How does a nanobody hold on to a helical surface where methionine, isoleucine, cysteine and alanine lie among acidic side chains and histidines? Nonpolar groups need close-fitting cover, while polar groups need either a partner or access to water. That is the problem posed by this site on PTS lactose/cellobiose transporter subunit IIA. Every structure and change in binding described here comes from a prediction model, and none from an experiment.

The target sequence: MTPDELNELSCMLIAYAGEAYAHFNKAIDLASEGDFEASDREVSEGREAIATAHKSQISLLQADATDGVSGMGVLAVHAQDHLMNAMSFENTAKRIVALYRRISAIESRG

The starting nanobody: EVQLVESGGGLVQAGGSLRLSCVASGITSSIYALAWYRQPPGNERDWVATIVERYTAYADSVKGRFTVSRDNAKNTLYLQMNSLEPEDTATYYCWDHSRKIWGQGTLVTVSS

Co-folded model of the target and the binder:
């Protein structure tokens, strides 16, 4: 894997991780507005972005195993951090959406 | 829908400068990654530069000569190209990594 290929893959990983994170934030916002159908679609879009990011991550892990530490730059390390943040946020976002569903149900009885 | 439109290409002598623009329409997300690729005549598209959030990355062949930037208020991606060489002759394309869409391209010709 060339340095250009490594940097390109790192940017792709950051991009898809960022999209996933944005989708999960949007899902929360939509749930807060009571639009749970749109919220669920955003959660699904976020999971798809994570799946796409995993393809780039596999390539980076294979390059690291071959080239070792000297073959991985700071950008690649940042890319992994972005993916981990997005994956961690998925579960939290789903729990917050579920909370808004419960609040909506309570408000309907009031 | 998202559309990308490049502009700013043209004929320039070696050592000269050009600034390319890519206007993105239909983008509703505040987070997105945009890139420049180029396709030299008779060759495949090569990665040039990417900007995502606050991070930028460049192909080794353009590092120090090209600068990518964006104006989020205008949804516009820029490529400032300095110290141009004949090898930089190519059609330059804007690419959205998340949505997998290309612009139409803008031709840059660098004469020796």
């Amino acid at each position: 894997m060339t340095p250009d290929e490594l940097n390109e893959l790192s940017c792709m990983l950051i991009a898809y991780a960022g999209e996933a994170y944005a989708h999960f934030n949007k899902a929360i916002d939509l749930a807060s507005e009571g639009d749970f159908e749109a919220s669920d679609r955003e959660v699904s879009e976020g999971r798809e972005a994570i799946a796409t990011a995993h393809k780039s991550q596999i390539s980076l892990l294979q390059a690291d195993a071959t080239d070792g530490v000297s073959g991985m730059g700071v950008l690649a390390v940042h890319a992994q951090d972005h993916l981990m943040n997005a994956m961690s946020f998925e579960n939290t976002a789903k729990r917050i959406v579920a909370l808004y569903r419960r609040i909506s149900a309570i408000e309907s009885r009031g | 829908e998202v559309q990308l439109v490049e502009s700013g290409g043209g004929l320039v002598q070696a050592g000269g400068s050009l600034r390319l623009s890519c206007v993105a329409s239909g983008i509703t997300s505040s987070i997105y990654a945009l890139a420049w690729y180029r396709q030299p005549p008779g060759n495949e598209r090569d990665w040039v530069a990417t900007i995502v959030e606050r991070y930028t990355a460049y192909a080794d062949s353009v590092k120090g000569r090209f600068t990518v930037s964006r104006d989020n208020a205008k949804n516009t991606l820029y490529l400032q190209m300095n110290s141009l060489e004949p090898e930089d002759t190519a059609t330059y394309y804007c690419w959205d990594h998340s949505r997998k869409i290309w612009g139409q391209g803008t031709l840059v010709t660098v004469s020796s």

Residues are numbered sequentially along each chain, without an antibody numbering scheme. Mutations are always in the nanobody, and each variant is built on and compared with the current lead, initially the starting design.

What does A33V do in CDR1? The variant is predicted to bind worse and is set aside. A33 rests against the target's A15, and with valine the model finds no reliable binding arrangement. Two facing alanines may leave too little room for a branched side chain.

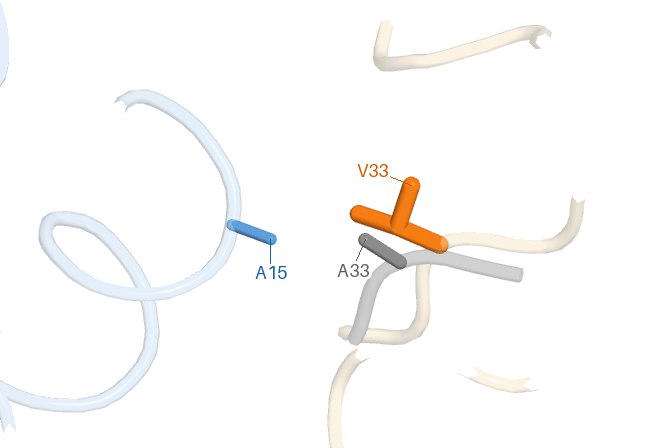
A33V beside the target's A15, with the old side chain gray, the new one orange and target residues blue. Only one of the repeated predictions is pictured each time, with dashes for its possible hydrogen bonds; only those that persist from model to model count as bonds in the text.

How about T28Y/R99N, in CDR1 and CDR3? The pair is predicted to be neutral and is not kept. Neither position touches the target consistently before or after, which probably explains why adding a ring and removing a charge matter so little.

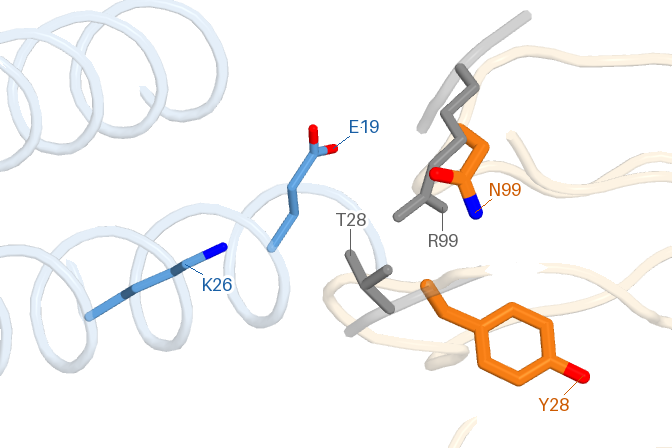
T28Y/R99N, shown with the target's E19 and K26.

What follows from Y55K in CDR2? It is predicted to be tolerated, and the current lead stays. Lysine lies against the target's H78, as tyrosine does. Its long hydrocarbon stem may stand in for the ring, suggesting that this contact does not require an aromatic residue.

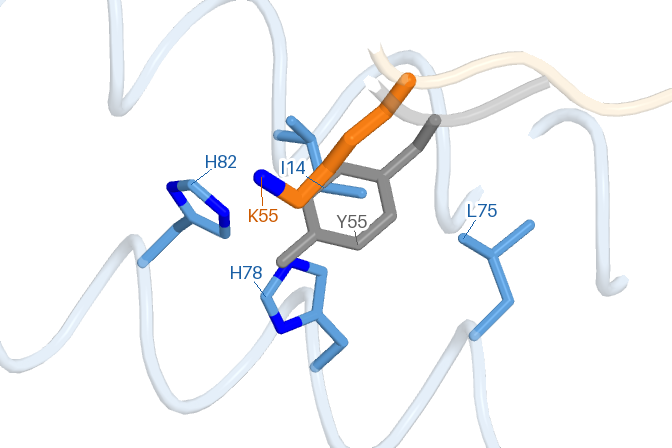
Y55K with the target's I14, L75, H78 and H82.

And the opposite exchange, K100Y, in CDR3? This variant is less likely to bind, by the model, and is dropped. K100 hydrogen-bonds to the target's Y16, whereas the tyrosine variant cannot be placed with confidence. A flexible, charged side chain may suit this spot better than a rigid ring.

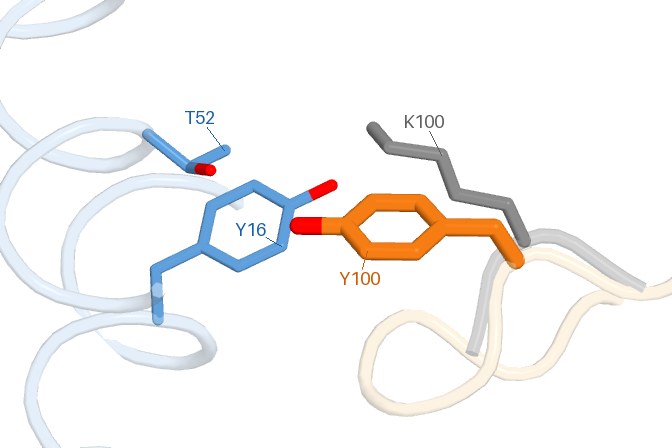
K100Y laid onto the earlier design's pose, with the target's Y16 and T52.

What happens with H97Y, also in CDR3? It is predicted to bind far better and becomes the current lead. Histidine touches the target's M12, and its backbone hydrogen-bonds to the target's Y16. Tyrosine keeps both interactions while extending its contact over A15 and Y16. The nanobody's Y32 also settles against the target's A15 and G18. The longer aromatic side chain seems to cover this largely nonpolar patch more completely.

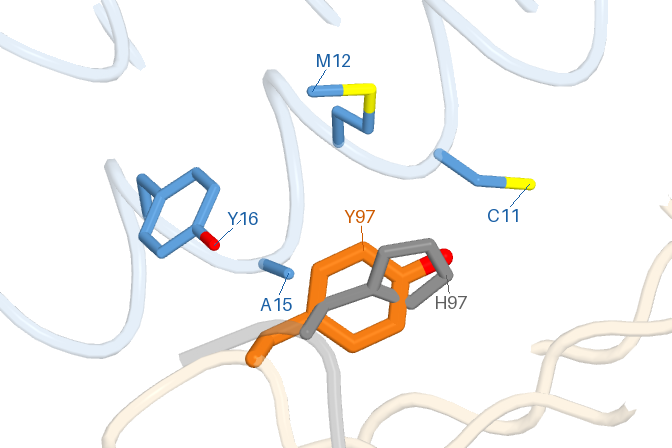
H97Y among the target's C11, M12, A15 and Y16.

How does T50K/A57P fare in CDR2? It is far inferior by the score and is discarded. T50 sits against the target's C11, while K50 instead forms a hydrogen bond to N7 and a salt bridge with E8. Proline gives up A57's faint contact with the target's C11 and L75.

The nanobody also shifts. It gains contacts, including hydrogen bonds from its E53 to the target's H82 and from its Y97 to the target's E8, but framework residue Y37 loses its packing against E8, and W47 against the target's D4 and N7. The new polar bonds apparently cannot make up for the disturbed fit, though either mutation could be responsible.

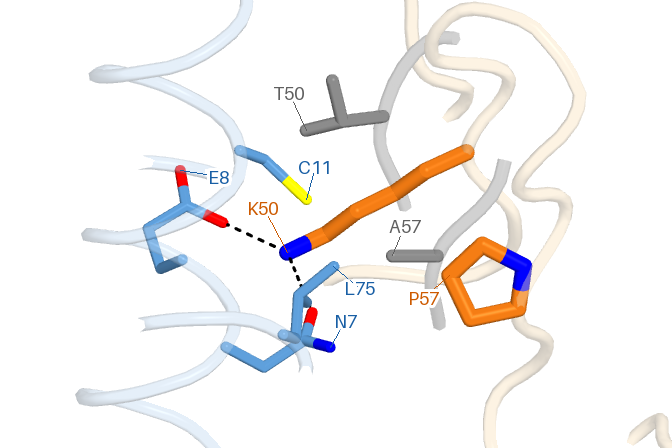
T50K/A57P with the target's N7, E8, C11 and L75.

Where does V52H, in CDR2, leave the design? Its effect is predicted to be neutral, so valine stays. Histidine preserves valine's contacts with the target's I14 and A15 and adds a hydrogen bond to the backbone of C11. That bond may only repay the cost of taking a polar ring out of water.

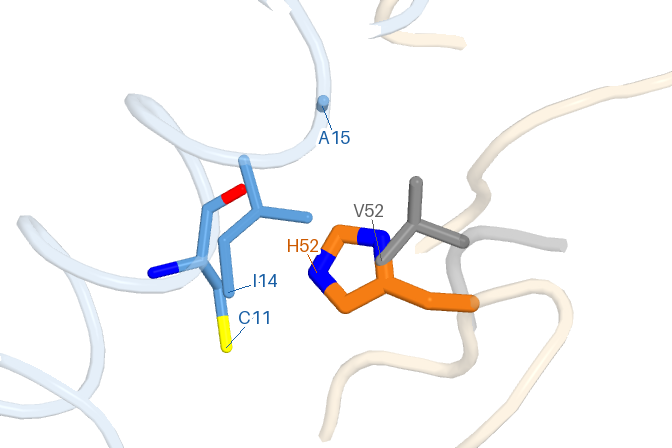
V52H beside the target's C11, I14 and A15.

What does Y97W bring to CDR3? The variant is predicted to bind worse, and tyrosine is retained. Tryptophan still covers the target's M12, A15 and Y16, but the backbone hydrogen bond to Y16 disappears. The nanobody's Y32 also leaves the target's A15, and its S98 loses a hydrogen bond to the target's E19. The bulkier ring probably nudges the surrounding loops out of position.

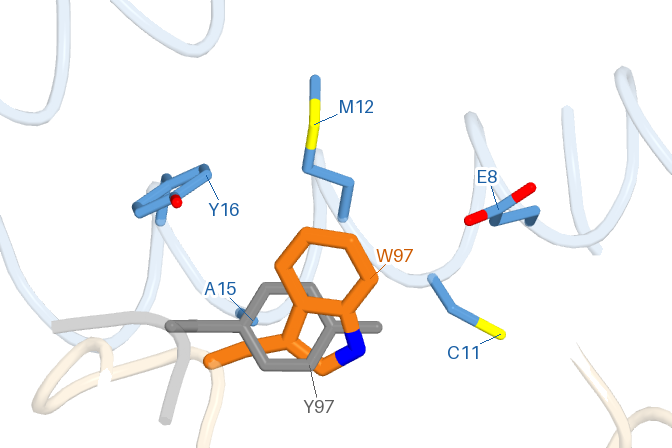
Y97W with the target's E8, C11, M12, A15 and Y16.

What is the effect of T50F in CDR2? It is predicted to be strongly deleterious and is not adopted. Threonine fits against the target's C11, but phenylalanine leaves the model without a dependable complex. A ring could suit cysteine chemically, so lack of space is the likelier explanation.

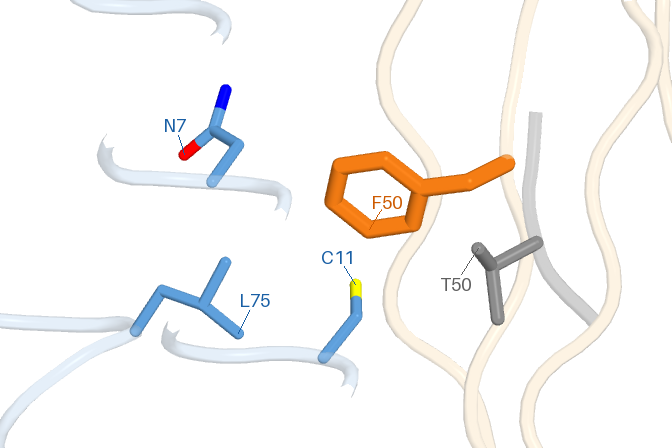
T50F near the target's N7, C11 and L75.

How do the CDR1 and CDR3 mutations A33S/S98T behave together? They are predicted to be tolerated, without displacing the current lead. S33 keeps alanine's contact with the target's A15, consistent with a small residue fitting there. T98 touches the target's E19 but lacks serine's hydrogen bond. The nanobody's Y32 withdraws from the target's A15, G18 and E19, while its V52 and E53 gain contact with the target's C11 and I14, respectively. These shifts may roughly cancel.

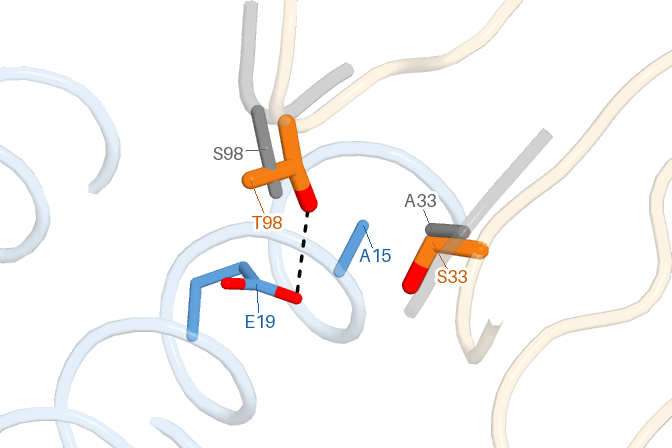
A33S/S98T with the target's A15 and E19.

What does the model make of T50R? The mutation is predicted to be severely damaging and is rejected. Threonine's contact with the target's C11 gives way to an uncertain placement of the nanobody. Although the target's acidic E8 is nearby, arginine is probably too large for the position.

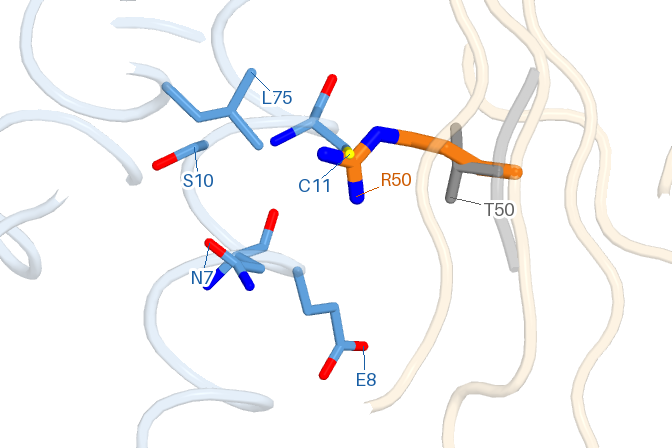
T50R laid onto the earlier design's pose, with the target's N7, E8, S10, C11 and L75.

What comes of Y32R/Y97H, which changes CDR1 and restores the original CDR3? The variant is predicted to bind about as well as the current lead, which is retained. H97 keeps the target's M12 and the backbone bond to Y16 but loses tyrosine's wider coverage. R32 gives up the target's A15, stays against G18 and E19, and forms a salt bridge with E19. The nanobody's V52 and Y55 also pick up the target's C11 and I14, respectively. Since histidine is otherwise predicted to be much poorer than tyrosine at 97, arginine plausibly compensates through its charge pairing.

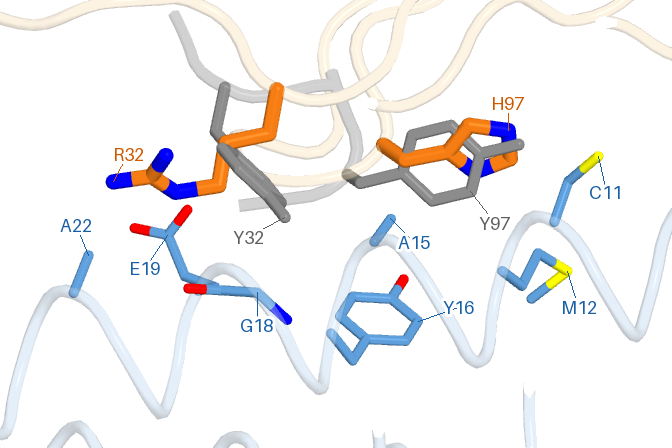
Y32R/Y97H with the target's C11, M12, A15, Y16, G18, E19 and A22.

And T50I, which keeps threonine's branched shape? It is much less likely to bind, by the model, and is left behind. In place of the threonine contact with the target's C11, no credible docking emerges. Even a modest enlargement may be too much here, or threonine's hydroxyl may have a role that the contacts do not reveal.

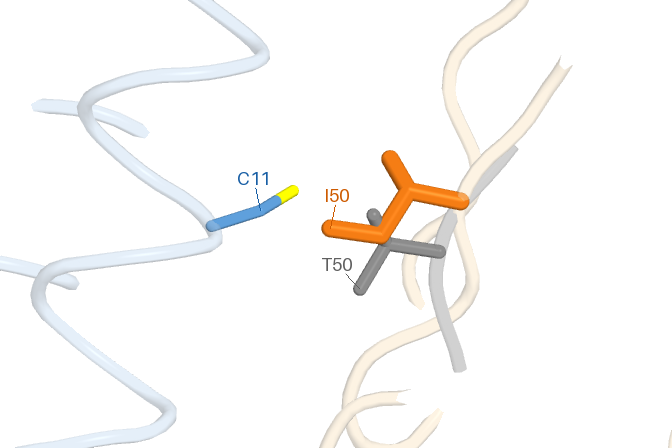
T50I beside the target's C11.

How does Y32D/Y97W perform across CDR1 and CDR3? It is predicted to bind far worse and is not carried forward. In the current lead, the two tyrosines together cover the target's M12, A15, Y16, G18 and E19, while the variant has no trustworthy bound structure. Tryptophan alone is already predicted to be harmful, and aspartate may add repulsion from the target's E19.

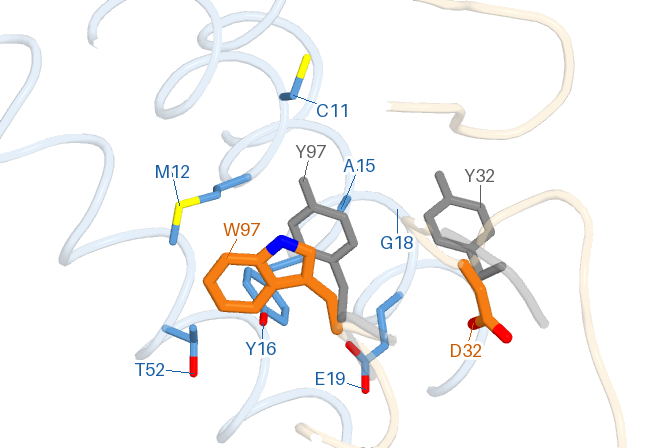
Y32D/Y97W laid onto the earlier design's pose, with the target's C11, M12, A15, Y16, G18, E19 and T52.

What does S98Q change in CDR3? The predicted effect is neutral, and serine stays. Glutamine loses serine's hydrogen bond to the target's E19 and finds no lasting partner, and the nanobody's Y32 slips away from E19 too. The bond seems to be worth little, perhaps because water can replace it.

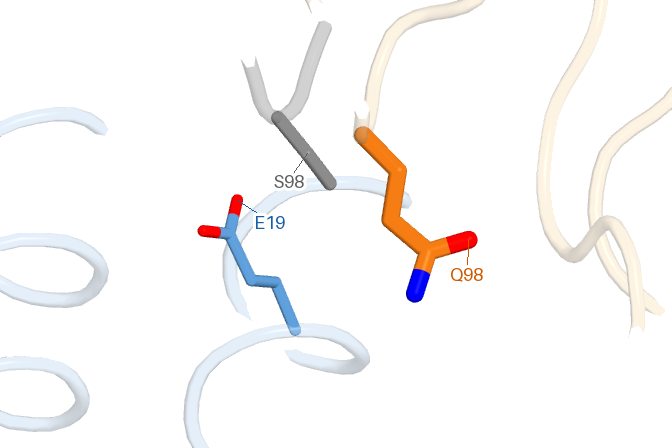
S98Q with the target's E19.

How does CDR2 respond to V52S? The mutation is predicted to be tolerated, leaving the current lead in place. Serine loses valine's contacts with the target's I14 and A15. However, the nanobody's Y55 now lies against the target's C11 and I14 and hydrogen-bonds to the C11 backbone, so a neighbor appears to make up the loss.

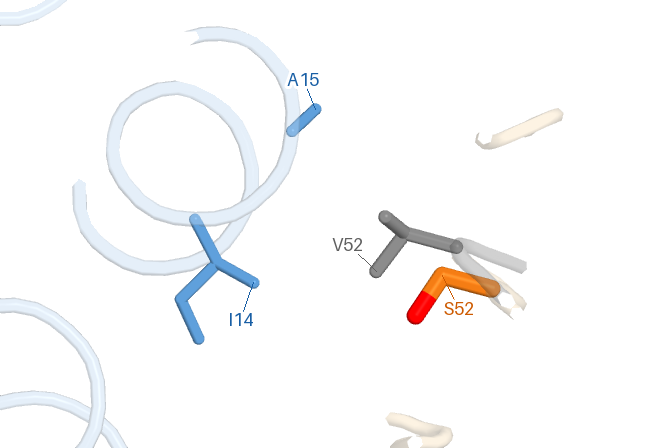
V52S near the target's I14 and A15.

What about A57V, in the same loop? It is predicted to be beneficial and gives a new current lead. Alanine only grazes the target's C11 and L75, whereas valine nestles against both and reaches N7. The extra methyl groups probably fill spare space beside these residues, outweighing a lost contact between the nanobody's Y32 and the target's E19.

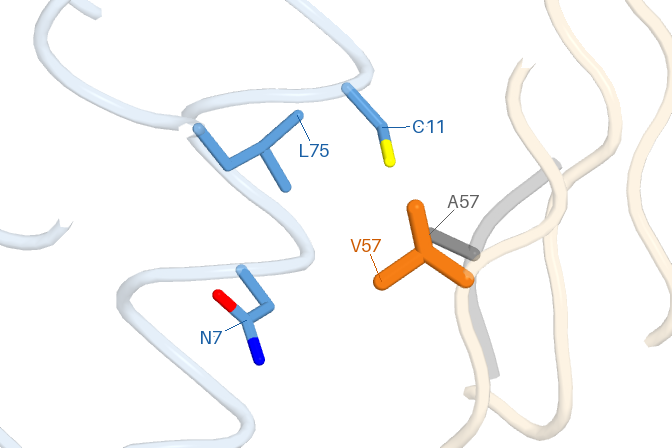
A57V with the target's N7, C11 and L75.

What is the result of S98L/K100Y in CDR3? The pair is predicted to be highly deleterious and is dropped. S98 now only brushes the target's E19, while leucine lies against A15, Y16 and E19. Y100 keeps lysine's contact with the target's Y16 and adds a hydrogen bond to it. These richer contacts do not explain the outcome. K100Y is also unfavorable alone in an earlier design, so the loss of lysine is a suspect, but leucine's share is unknown.

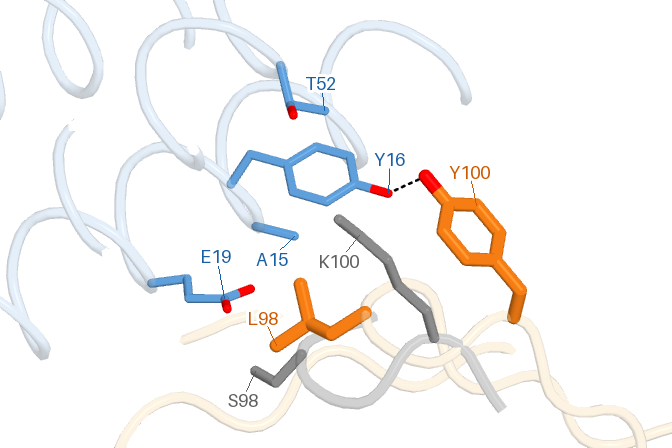
S98L/K100Y with the target's A15, Y16, E19 and T52.

How does Y32G/S98K, in CDR1 and CDR3, compare? It is superior by the score and becomes the current lead. Glycine gives up tyrosine's contacts with the target's A15 and G18 and only skims E19. Lysine lies firmly against E19, which serine hardly reaches. A positive charge near this glutamate may help, although no salt bridge is seen, and glycine may give the loops room to settle. Neither mutation is tested alone, so the credit belongs to the pair.

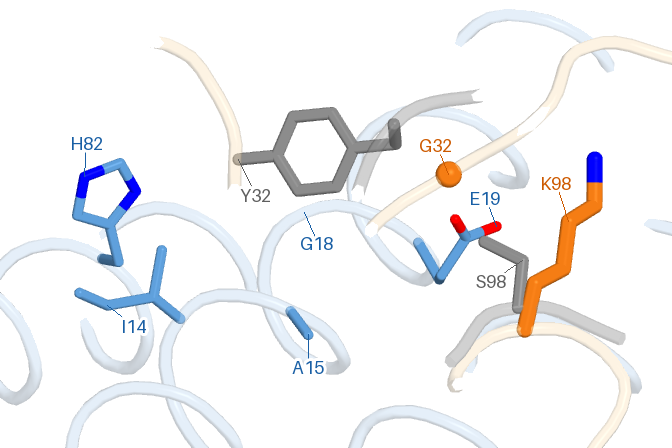
Y32G/S98K with the target's I14, A15, G18, E19 and H82.

Which design comes out best overall? It is Y32G/A57V/H97Y/S98K, which has a confidently modelled interface and is predicted to bind far better than the starting nanobody.

Its sequence: EVQLVESGGGLVQAGGSLRLSCVASGITSSIGALAWYRQPPGNERDWVATIVERYTVYADSVKGRFTVSRDNAKNTLYLQMNSLEPEDTATYYCWDYKRKIWGQGTLVTVSS

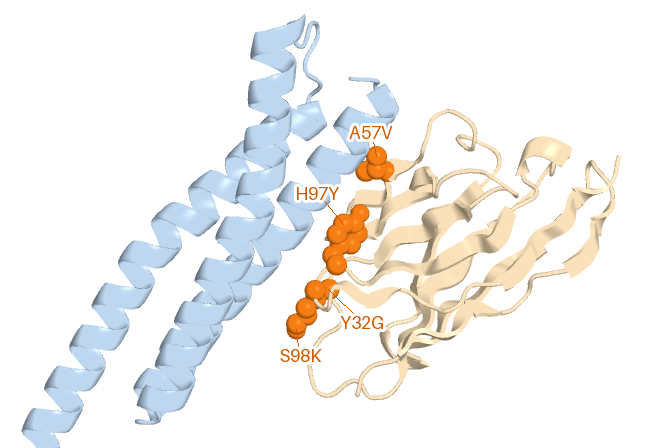
The final complex, with the target pale blue, the nanobody pale orange and the side chains that differ from the start as orange spheres.

So what does this target want from a binder? The predictions favor close, well-sized cover for its nonpolar helical face. That means tyrosine at nanobody position 97, over the target's M12, A15 and Y16, and valine at 57, against N7, C11 and L75. They favor keeping a small residue at 33, facing the target's A15, and threonine at 50, facing C11. Framework residues Y37, W47 and D60 hold the target's D4, N7 and E8 region, though none is mutated here.

Positive side chains appear to suit the region around the target's Y16 and E19. The predictions favor keeping K100, which in the final design touches Y16 and hydrogen-bonds to the target's T52, and pairing K98 with G32. Nanobody positions 52 and 55, near the target's I14 and H78, accept varied chemistry.

The predictions argue against larger residues at 50, valine at 33, tryptophan at 97, tyrosine at 100 and possibly an acid at 32. An added hydrogen bond or salt bridge does not by itself improve predicted binding, and seems to help only when the surrounding fit is preserved.